Interface mutations in a minibinder against Corallococcus protein oar

The binder covers a surface of protein oar from Corallococcus that is made of short β-strands and their adjoining loops, with nonpolar and charged side chains lying close together. The starting design is a 75-residue minibinder that faces this surface with strands of its own. All structures and effects described here are computed predictions, and no binding has been measured.

Target sequence: MRFLFHALPLLGVLLASAPTSARSDSAIFGTVIDVVTRKPMGDVVISLTSPSLQKNEEVTTTDAQGNFRIGHLPPGQYTLRVEFVAYRMYQREDLQLREGRSLRARVELAPEPDQSLIEFIGH

Starting binder sequence: MVKIKVPKIYYNPDSDKYYRIEKVDGVKVQVVKHDDNTLKVMAAYEGKFYTAIVPLEEYLKNGKLTLDIENMELQ

A model of the two together, with the target as the first chain:
Amino acid sequence: MRFLFHALPLLGVLLASAPTSARSDSAIFGTVIDVVTRKPMGDVVISLTSPSLQKNEEVTTTDAQGNFRIGHLPPGQYTLRVEFVAYRMYQREDLQLREGRSLRARVELAPEPDQSLIEFIGH
Amino acid sequence: MVKIKVPKIYYNPDSDKYYRIEKVDGVKVQVVKHDDNTLKVMAAYEGKFYTAIVPLEEYLKNGKLTLDIENMELQ
């Protein structure tokens, strides 16, 4: 086991200022609810786009409690897109993620109105 | 009879996910992972919301999948 310790001292100056796992805390997370019923929404498609992402996009879905999390994100500017069938798309640009920080989003999705219902209800 | 064309999905092996909602032949269709071996297909048609659970293997093997709305569950 002595050989592993020799490798560490070679970078000792850099290790004196080495960050621990600050980037493991950088996430965008939150919840999605139906704005009308106030019920959590599962299976909602969550998309993050950013020039800082190697694949340009990270995608996940909400769980049964309406929670989502995308972790290990590099710092940068993100666009959050939230979509579910029969609901209006939600998009928020200009999310600034700083190193070692996380962002919480509380998303309320509105159902797309039924066009036939809108015609009958409007006055 | 209304047939729901399941859009081509993108598979991300790192996250085992997923996909944009796509309008196919005038029907808004969403596909998400349901569990390790199944997909949940959701369609909005005539102001109603339909779902089906389909085997992932069947989708991958065929490359295309069409569902009869009669065989989907109304929500």
């Amino acid at each position: 086991m002595r050989f592993l310790f020799h490798a560490l001292p070679l970078l000792g100056v850099l290790l004196a200022s080495a960050p621990t796992s600050a980037r493991s805390d950088s996430a965008i997370f939150g919840t999605v609810i139906d704005v009308v019923t106030r019920k959590p929404m599962g299976d909602v498609v969550i998309s993050l786009t950013s020039p800082s992402l190697q694949k340009n996009e990270e995608v996940t879905t909400t769980d049964a409690q309406g929670n989502f999390r995308i972790g290990h994100l590099p710092p940068g500017q993100y666009t959050l897109r939230v979509e579910f069938v029969a609901y209006r798309m939600y998009q928020r640009e200009d999310l600034q993620l700083r190193e070692g920080r996380s962002l919480r989003a509380r998303v309320e999705l509105a159902p797309e109105p039924d066009q036939s219902l809108i015609e009958f209800i409007g006055h | 009879m209304v047939k729901i064309k399941v859009p081509k999905i993108y598979y991300n092996p790192d996250s085992d996910k997923y996909y944009r909602i796509e309008k196919v032949d005038g029907v808004k269709v969403q596909v998400v992972k349901h569990d390790d071996n199944t997909l949940k297909v959701m369609a909005a048609y005539e102001g109603k919301f339909y779902t089906a659970i389909v085997p992932l293997e069947e989708y991958l093997k065929n490359g295309k999948l069409t569902l009869d709305i009669e065989n989907m569950e109304l929500q």

Initially, binder Gln30 hydrogen-bonds to the target backbone at Asp43 and Val85 and rests against target Val45, Phe84 and Val85. Binder Ile21, Met42 and Phe49 also gather around target Phe84. Every mutation is in the binder, and each candidate is compared with the baseline, the best design up to that point.

The first candidate, Q30R, is predicted to be deleterious. It exchanges the hydrogen-bonding amide of binder Gln30 for a longer, charged group, and no reliable binding mode emerges. Arginine may be poorly suited to the nonpolar surroundings of target Phe84 and Val85.

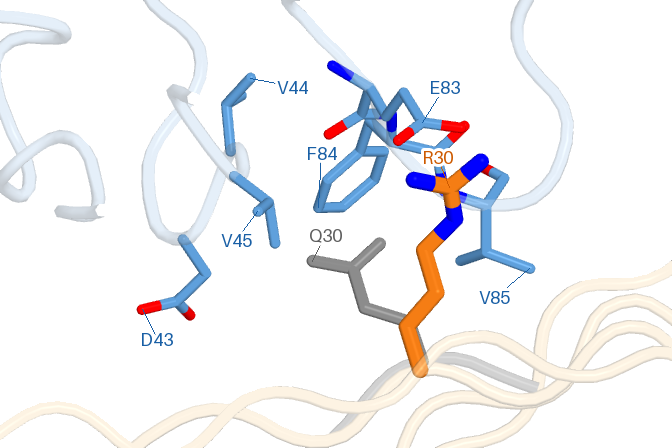
Q30R overlaid on the baseline pose, with the old side chain in gray, the new one in orange and target residues, including Asp43, Phe84 and Val85, in blue. Dashes in these pictures mark polar contacts in a single prediction; only those that persist from model to model count as bonds in the text.

With N12S, S15N and Y19R together, predicted affinity decreases. Binder Asn12 and Ser15 have no persistent contacts, and Tyr19 only grazes target Val45 and Val59. The candidate's placement is uncertain, so the contacts do not explain the decrease.

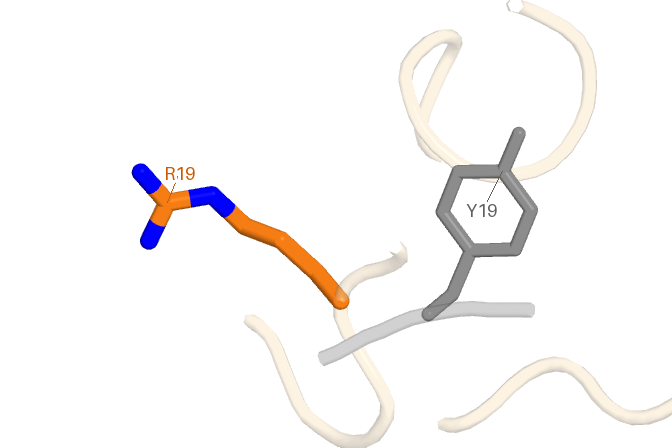
Y19R overlaid on the baseline pose, with no target residue near enough to be drawn.

Combining Y19R, I21F and V32I is predicted to be neutral. In the baseline, binder Ile21 lies against target Glu83 and Phe84, and binder Val32 against target Asp43. The replacements cannot be located with confidence, and the starting design remains the baseline.

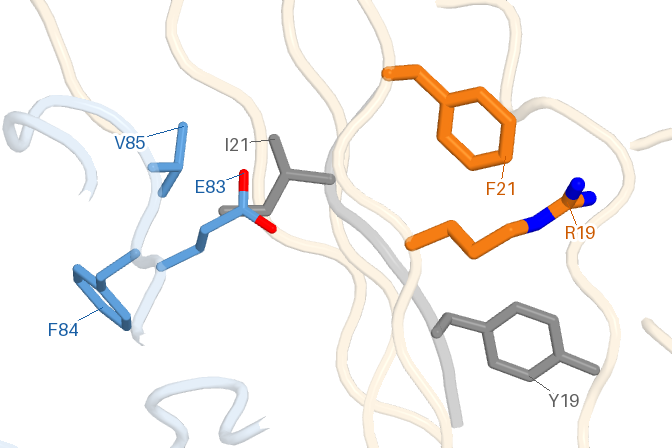
I21F and Y19R overlaid on the baseline pose, with target Glu83, Phe84 and Val85.

N12E leaves predicted affinity essentially unchanged. Neither asparagine nor glutamate makes a lasting target contact from this position, which probably accounts for the indifference. The mutation is not retained.

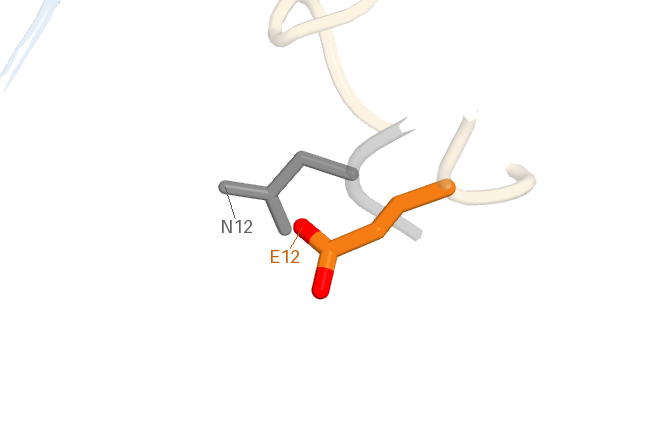
N12E with the baseline binder overlaid on the candidate's pose and no target residue near enough to be drawn.

The set S15N, I21F and Q30M is expected to reduce affinity. Methionine cannot donate a side-chain hydrogen bond as binder Gln30 can, a possible cost. However, the bound arrangement is unresolved, and no single mutation can be blamed.

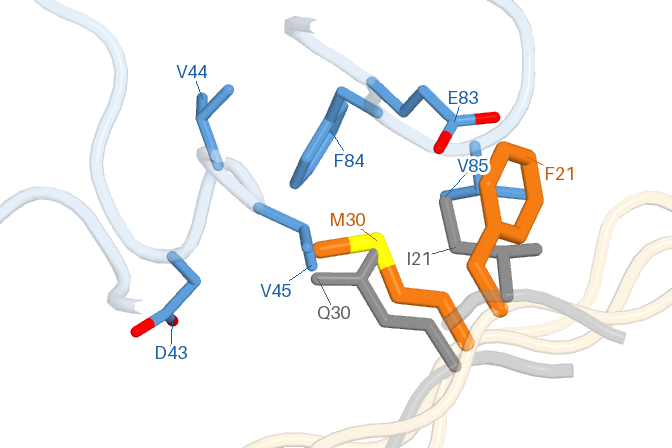
Q30M and I21F near target Asp43, Val45, Phe84 and Val85.

V6I, S15N and N37E are together predicted to stabilize the complex. Unlike the serine it replaces, binder Asn15 reaches from its loop to hydrogen-bond with target Thr60 and the backbone of Val59. Binder Asn12 and Lys17 also gain hydrogen bonds to the target backbone, while Ile6 and Glu37, like their predecessors, make no steady contact. The new bonds plausibly outweigh a close approach of like charges between binder Asp14 and target Glu58, although no mutation is isolated. All three enter the baseline.

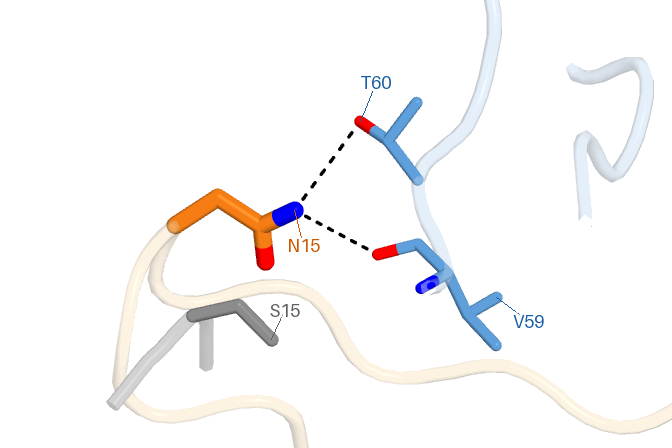
S15N beside target Val59 and Thr60.

With M42I, predicted affinity increases. Binder Met42, on the fifth strand, now touches only target Phe84, whereas isoleucine meets Asp43, Phe84 and Val85. A β-branched side chain suits a strand and seems to fill this space more snugly. Binder Lys28 and Phe49 gain contacts with target Ala86 and Tyr87, respectively, though the bonds from binder Asn12 and Asn15 to target Val59 lapse. M42I is carried forward.

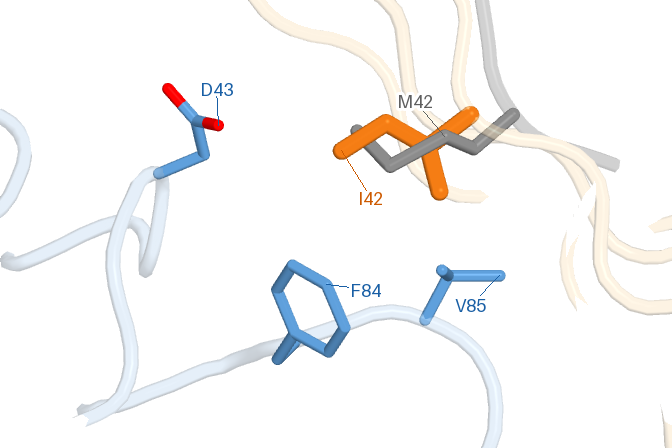
M42I beside target Asp43, Phe84 and Val85.

Q30Y is predicted to be strongly deleterious. The glutamine that bonds to the backbone of target Asp43 and Val85 is gone, and the complex no longer has a well-defined geometry. A rigid aromatic ring is probably too bulky here.

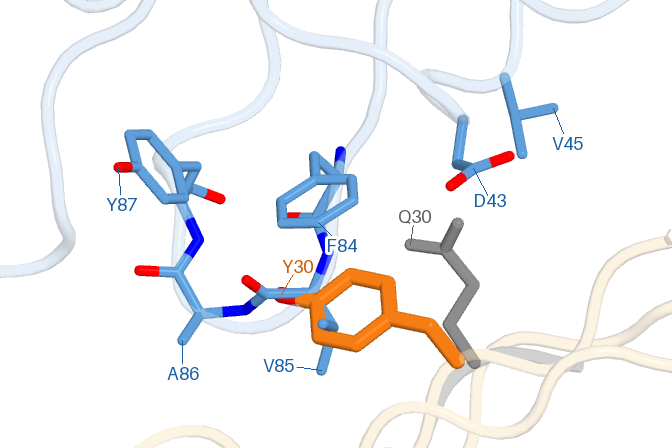
Q30Y overlaid on the baseline pose, near target Asp43, Phe84, Val85 and Tyr87.

V32K is expected to reduce affinity sharply. Binder Val32, on the fourth strand, only brushes target Val45 in this baseline. Lysine might seem a natural partner for nearby target Asp43, but no dependable docked structure results. The cost of partly burying a charge may be responsible.

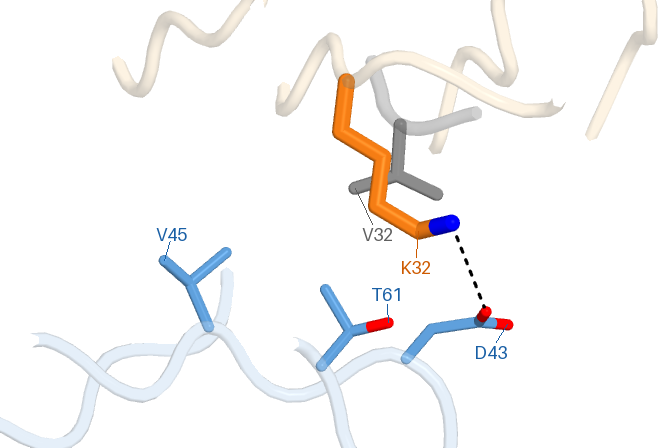
V32K near target Asp43, Val45 and Thr61.

At the same position, V32I is predicted to be beneficial. The glancing contact with target Val45 gives way to packing against target Asp43 and Thr61. Taken with the lysine result, this suggests room for a slightly larger side chain that stays nonpolar. The baseline acquires Ile32, although binder Phe49 loses touch with target Tyr87.

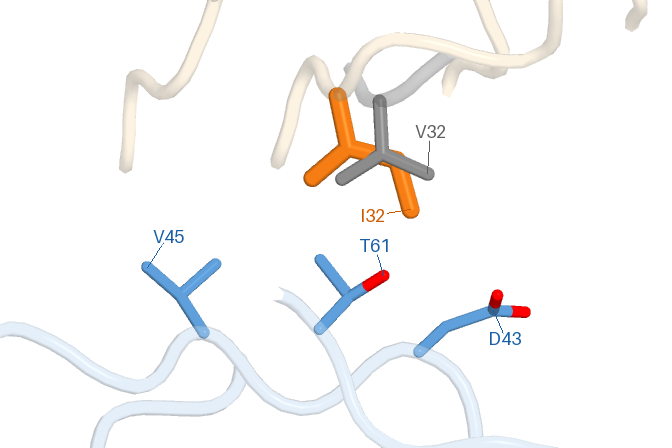
V32I near target Asp43, Val45 and Thr61.

When K17F, I21F and I69L are introduced together, predicted affinity increases. On the binder's third strand, Phe17 gives up lysine's hydrogen bond to the backbone of target Val59 and lies across Val59 and Thr60. Binder Phe21 keeps isoleucine's contacts with target Glu83 and Phe84 and extends to Val45 and Val85. Binder Asp14 and Asn15 gain hydrogen bonds to target Lys55 and Glu57, respectively, while position 69 remains without a partner. Broader nonpolar coverage by the rings is a likely contributor, but the effects cannot be separated. All three mutations are kept.

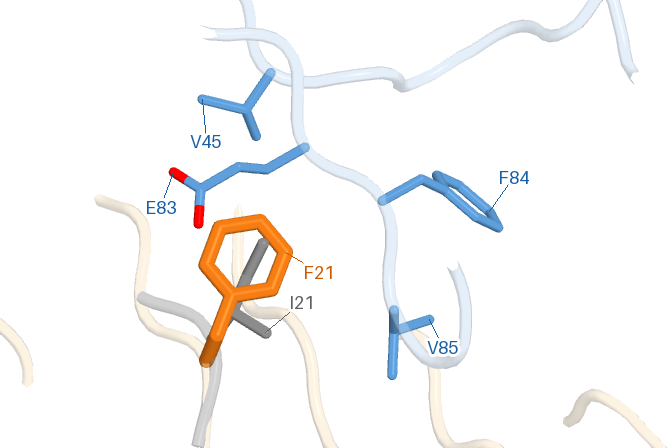
I21F beside target Val45, Glu83, Phe84 and Val85.

The pair Y19M and Q30I is predicted to destabilize the complex considerably. Binder Tyr19 by now contacts target Val45 and Val59 and hydrogen-bonds to Glu57, whereas methionine scarcely reaches Val45. Binder Ile30 still touches target Val85 but lacks glutamine's backbone bonds and its contact with Phe84. Binder Phe21 and Phe49 also lose some packing, suggesting that the disturbance spreads across the nonpolar patch.

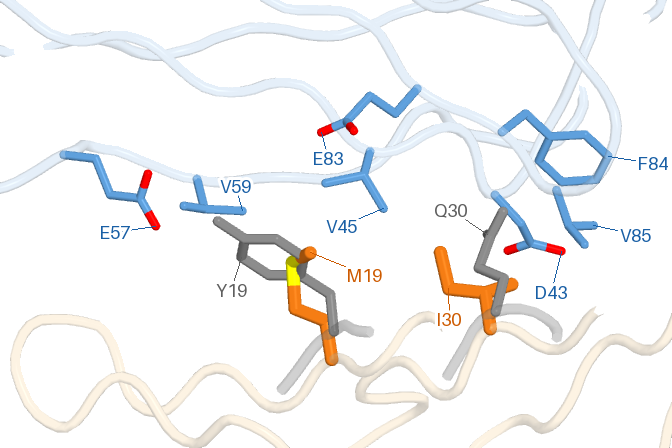
Q30I and Y19M near target Asp43, Val45, Glu57, Val59, Phe84 and Val85.

N15S with F49L is predicted to be neutral. Binder Ser15 loses asparagine's hydrogen bonds to target Lys55 and Glu57, and binder Leu49 touches only target Phe84, where phenylalanine also covers Val85 and Ala86. A new salt bridge between binder Asp16 and target Lys55 may compensate. The baseline is unchanged.

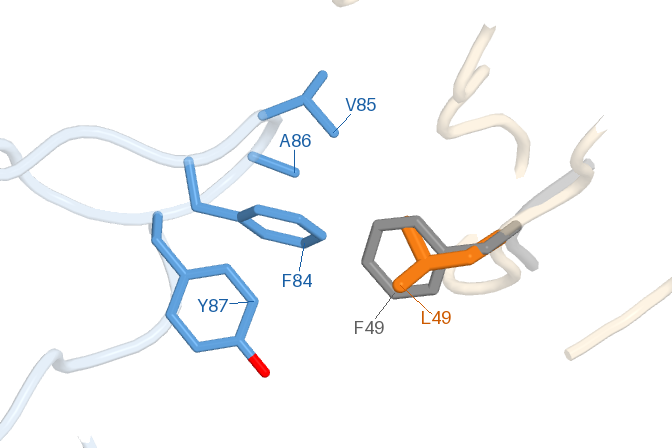
F49L near target Phe84, Val85, Ala86 and Tyr87.

For K28I with Q30F, predicted affinity decreases markedly. These mutations remove both the salt bridge from binder Lys28 to target Glu112 and the hydrogen bonds of binder Gln30, and the candidate cannot be placed reliably. The resemblance to Q30Y points toward crowding by the ring, though the lost charge may contribute.

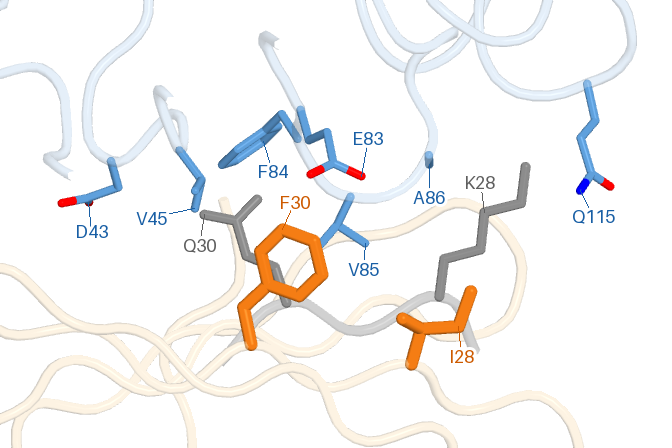
Q30F and K28I near target Asp43, Phe84, Val85, Ala86 and Gln115.

Y19R with Q30M is expected to enhance affinity. Binder Arg19 replaces tyrosine's hydrogen bond to target Glu57 with a salt bridge and also bonds to target Ser47, while binder Asn12 gains a hydrogen bond to the same glutamate. Binder Met30 forfeits the backbone bonds but stays against target Phe84 and Val85, perhaps because it is unbranched, flexible and uncharged, like glutamine. Both join the baseline, with their individual contributions unknown. Each also occurs in earlier candidates predicted to be neutral or deleterious, so their value may depend on the surrounding residues.

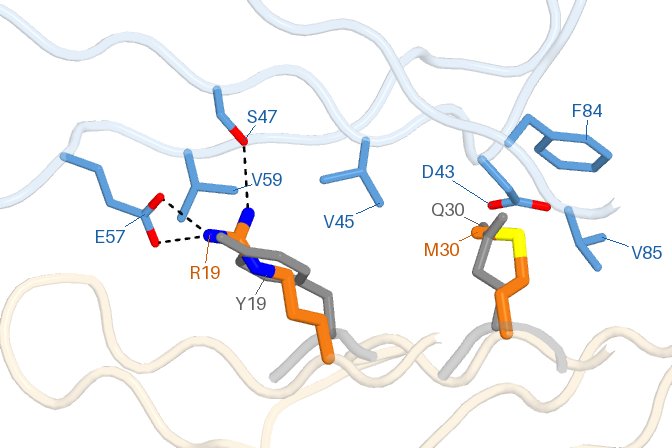
Q30M and Y19R near target Ser47, Glu57, Phe84 and Val85.

A candidate bearing N12S, F49R and G63K is predicted to be highly deleterious. Binder Ser12 loses the bond to target Glu57, and the neighboring loop loses contacts with target Lys55, Glu57 and Val59. Binder Arg49 retains target Phe84 and hydrogen-bonds to Tyr87 but no longer covers Val85 or Ala86. Binder position 63 has no stable contact before or after. Losses in two parts of the interface probably add up.

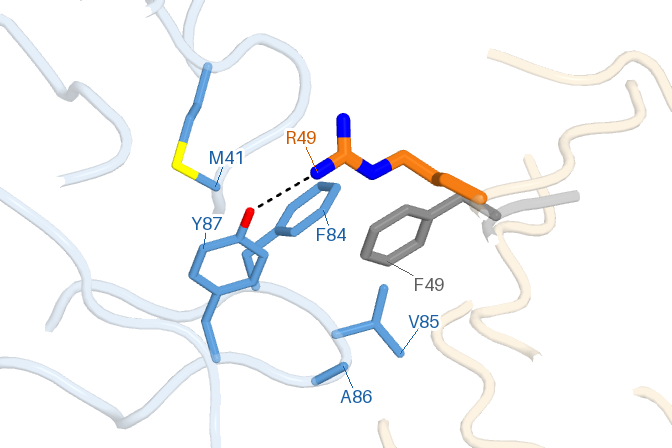
F49R near target Met41, Phe84, Val85, Ala86 and Tyr87.

A44S together with F49R is predicted to destabilize the complex. Binder position 44 only skims target Val85 and Ala86 with either side chain. Binder Arg49 again lacks phenylalanine's packing on those residues, and the bond from binder Asn12 to target Glu57 disappears. The repeated pattern implicates the arginine, although it is not tested alone.

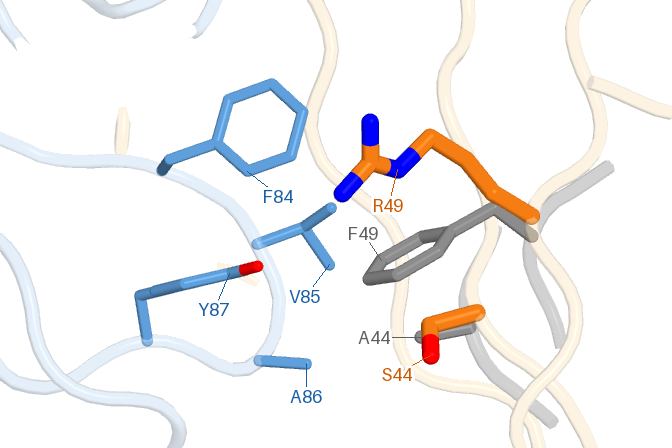
F49R and A44S near target Phe84, Val85, Ala86 and Tyr87.

With R19H, predicted affinity decreases. Histidine settles against target Val45 and forms neither the salt bridge with Glu57 nor the hydrogen bond to Ser47. Binder Asn12, Asp14 and Asn15 lose contacts as well. Being shorter and mostly uncharged, histidine appears unable to sustain this polar network.

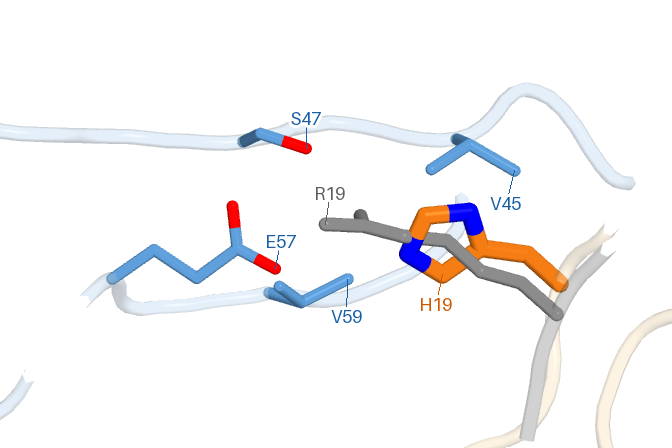
R19H near target Val45, Ser47, Glu57 and Val59.

The best design overall is the baseline established by Y19R and Q30M. It carries V6I, S15N, K17F, Y19R, I21F, Q30M, V32I, N37E, M42I and I69L, and its predicted affinity is far higher than that of the starting design, with a confidently modelled interface.

Final binder sequence: MVKIKIPKIYYNPDNDFYRRFEKVDGVKVMVIKHDDETLKVIAAYEGKFYTAIVPLEEYLKNGKLTLDLENMELQ

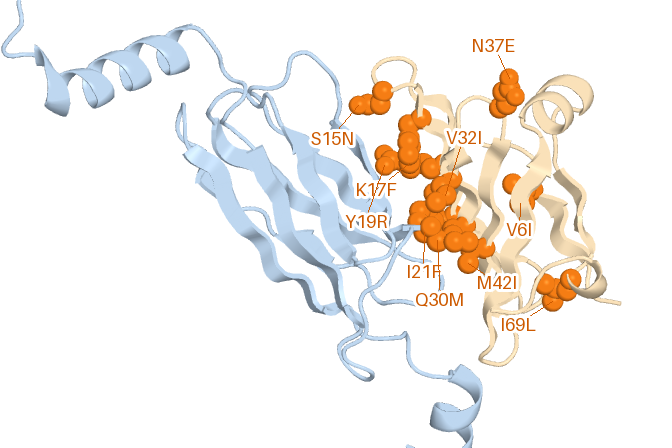
The whole final complex, with the target in pale blue, the binder in pale orange and side chains that differ from the start as orange spheres.

The predictions favor a binder that covers target Val45, Phe84, Val85 and Ala86 with nonpolar side chains. Phenylalanines at binder positions 21 and 49 and isoleucine at 42 do this, flanked by Ile32 against target Asp43 and Phe17 over target Val59 and Thr61. The two isoleucines have the clearest support, since each is predicted to be beneficial as a single mutation. Binder position 30 appears to need a slender, uncharged side chain, either glutamine or, in the final setting with Arg19, methionine.

Around this patch, the predictions favor positive charges facing the target's acids: binder Arg19 with target Glu57, binder Lys28 with target Glu112, and binder Lys40, which is never varied, with target Asp43. Binder Asn12 and Asn15 add hydrogen bonds at target Glu57, although a candidate with Ser15 and Leu49 is tolerated. The predictions argue against arginine or aromatic rings at binder position 30, lysine at 32 and histidine in place of Arg19. With less certainty, because they occur only alongside other mutations, isoleucine at 30, methionine at 19 and arginine at 49 are also disfavored.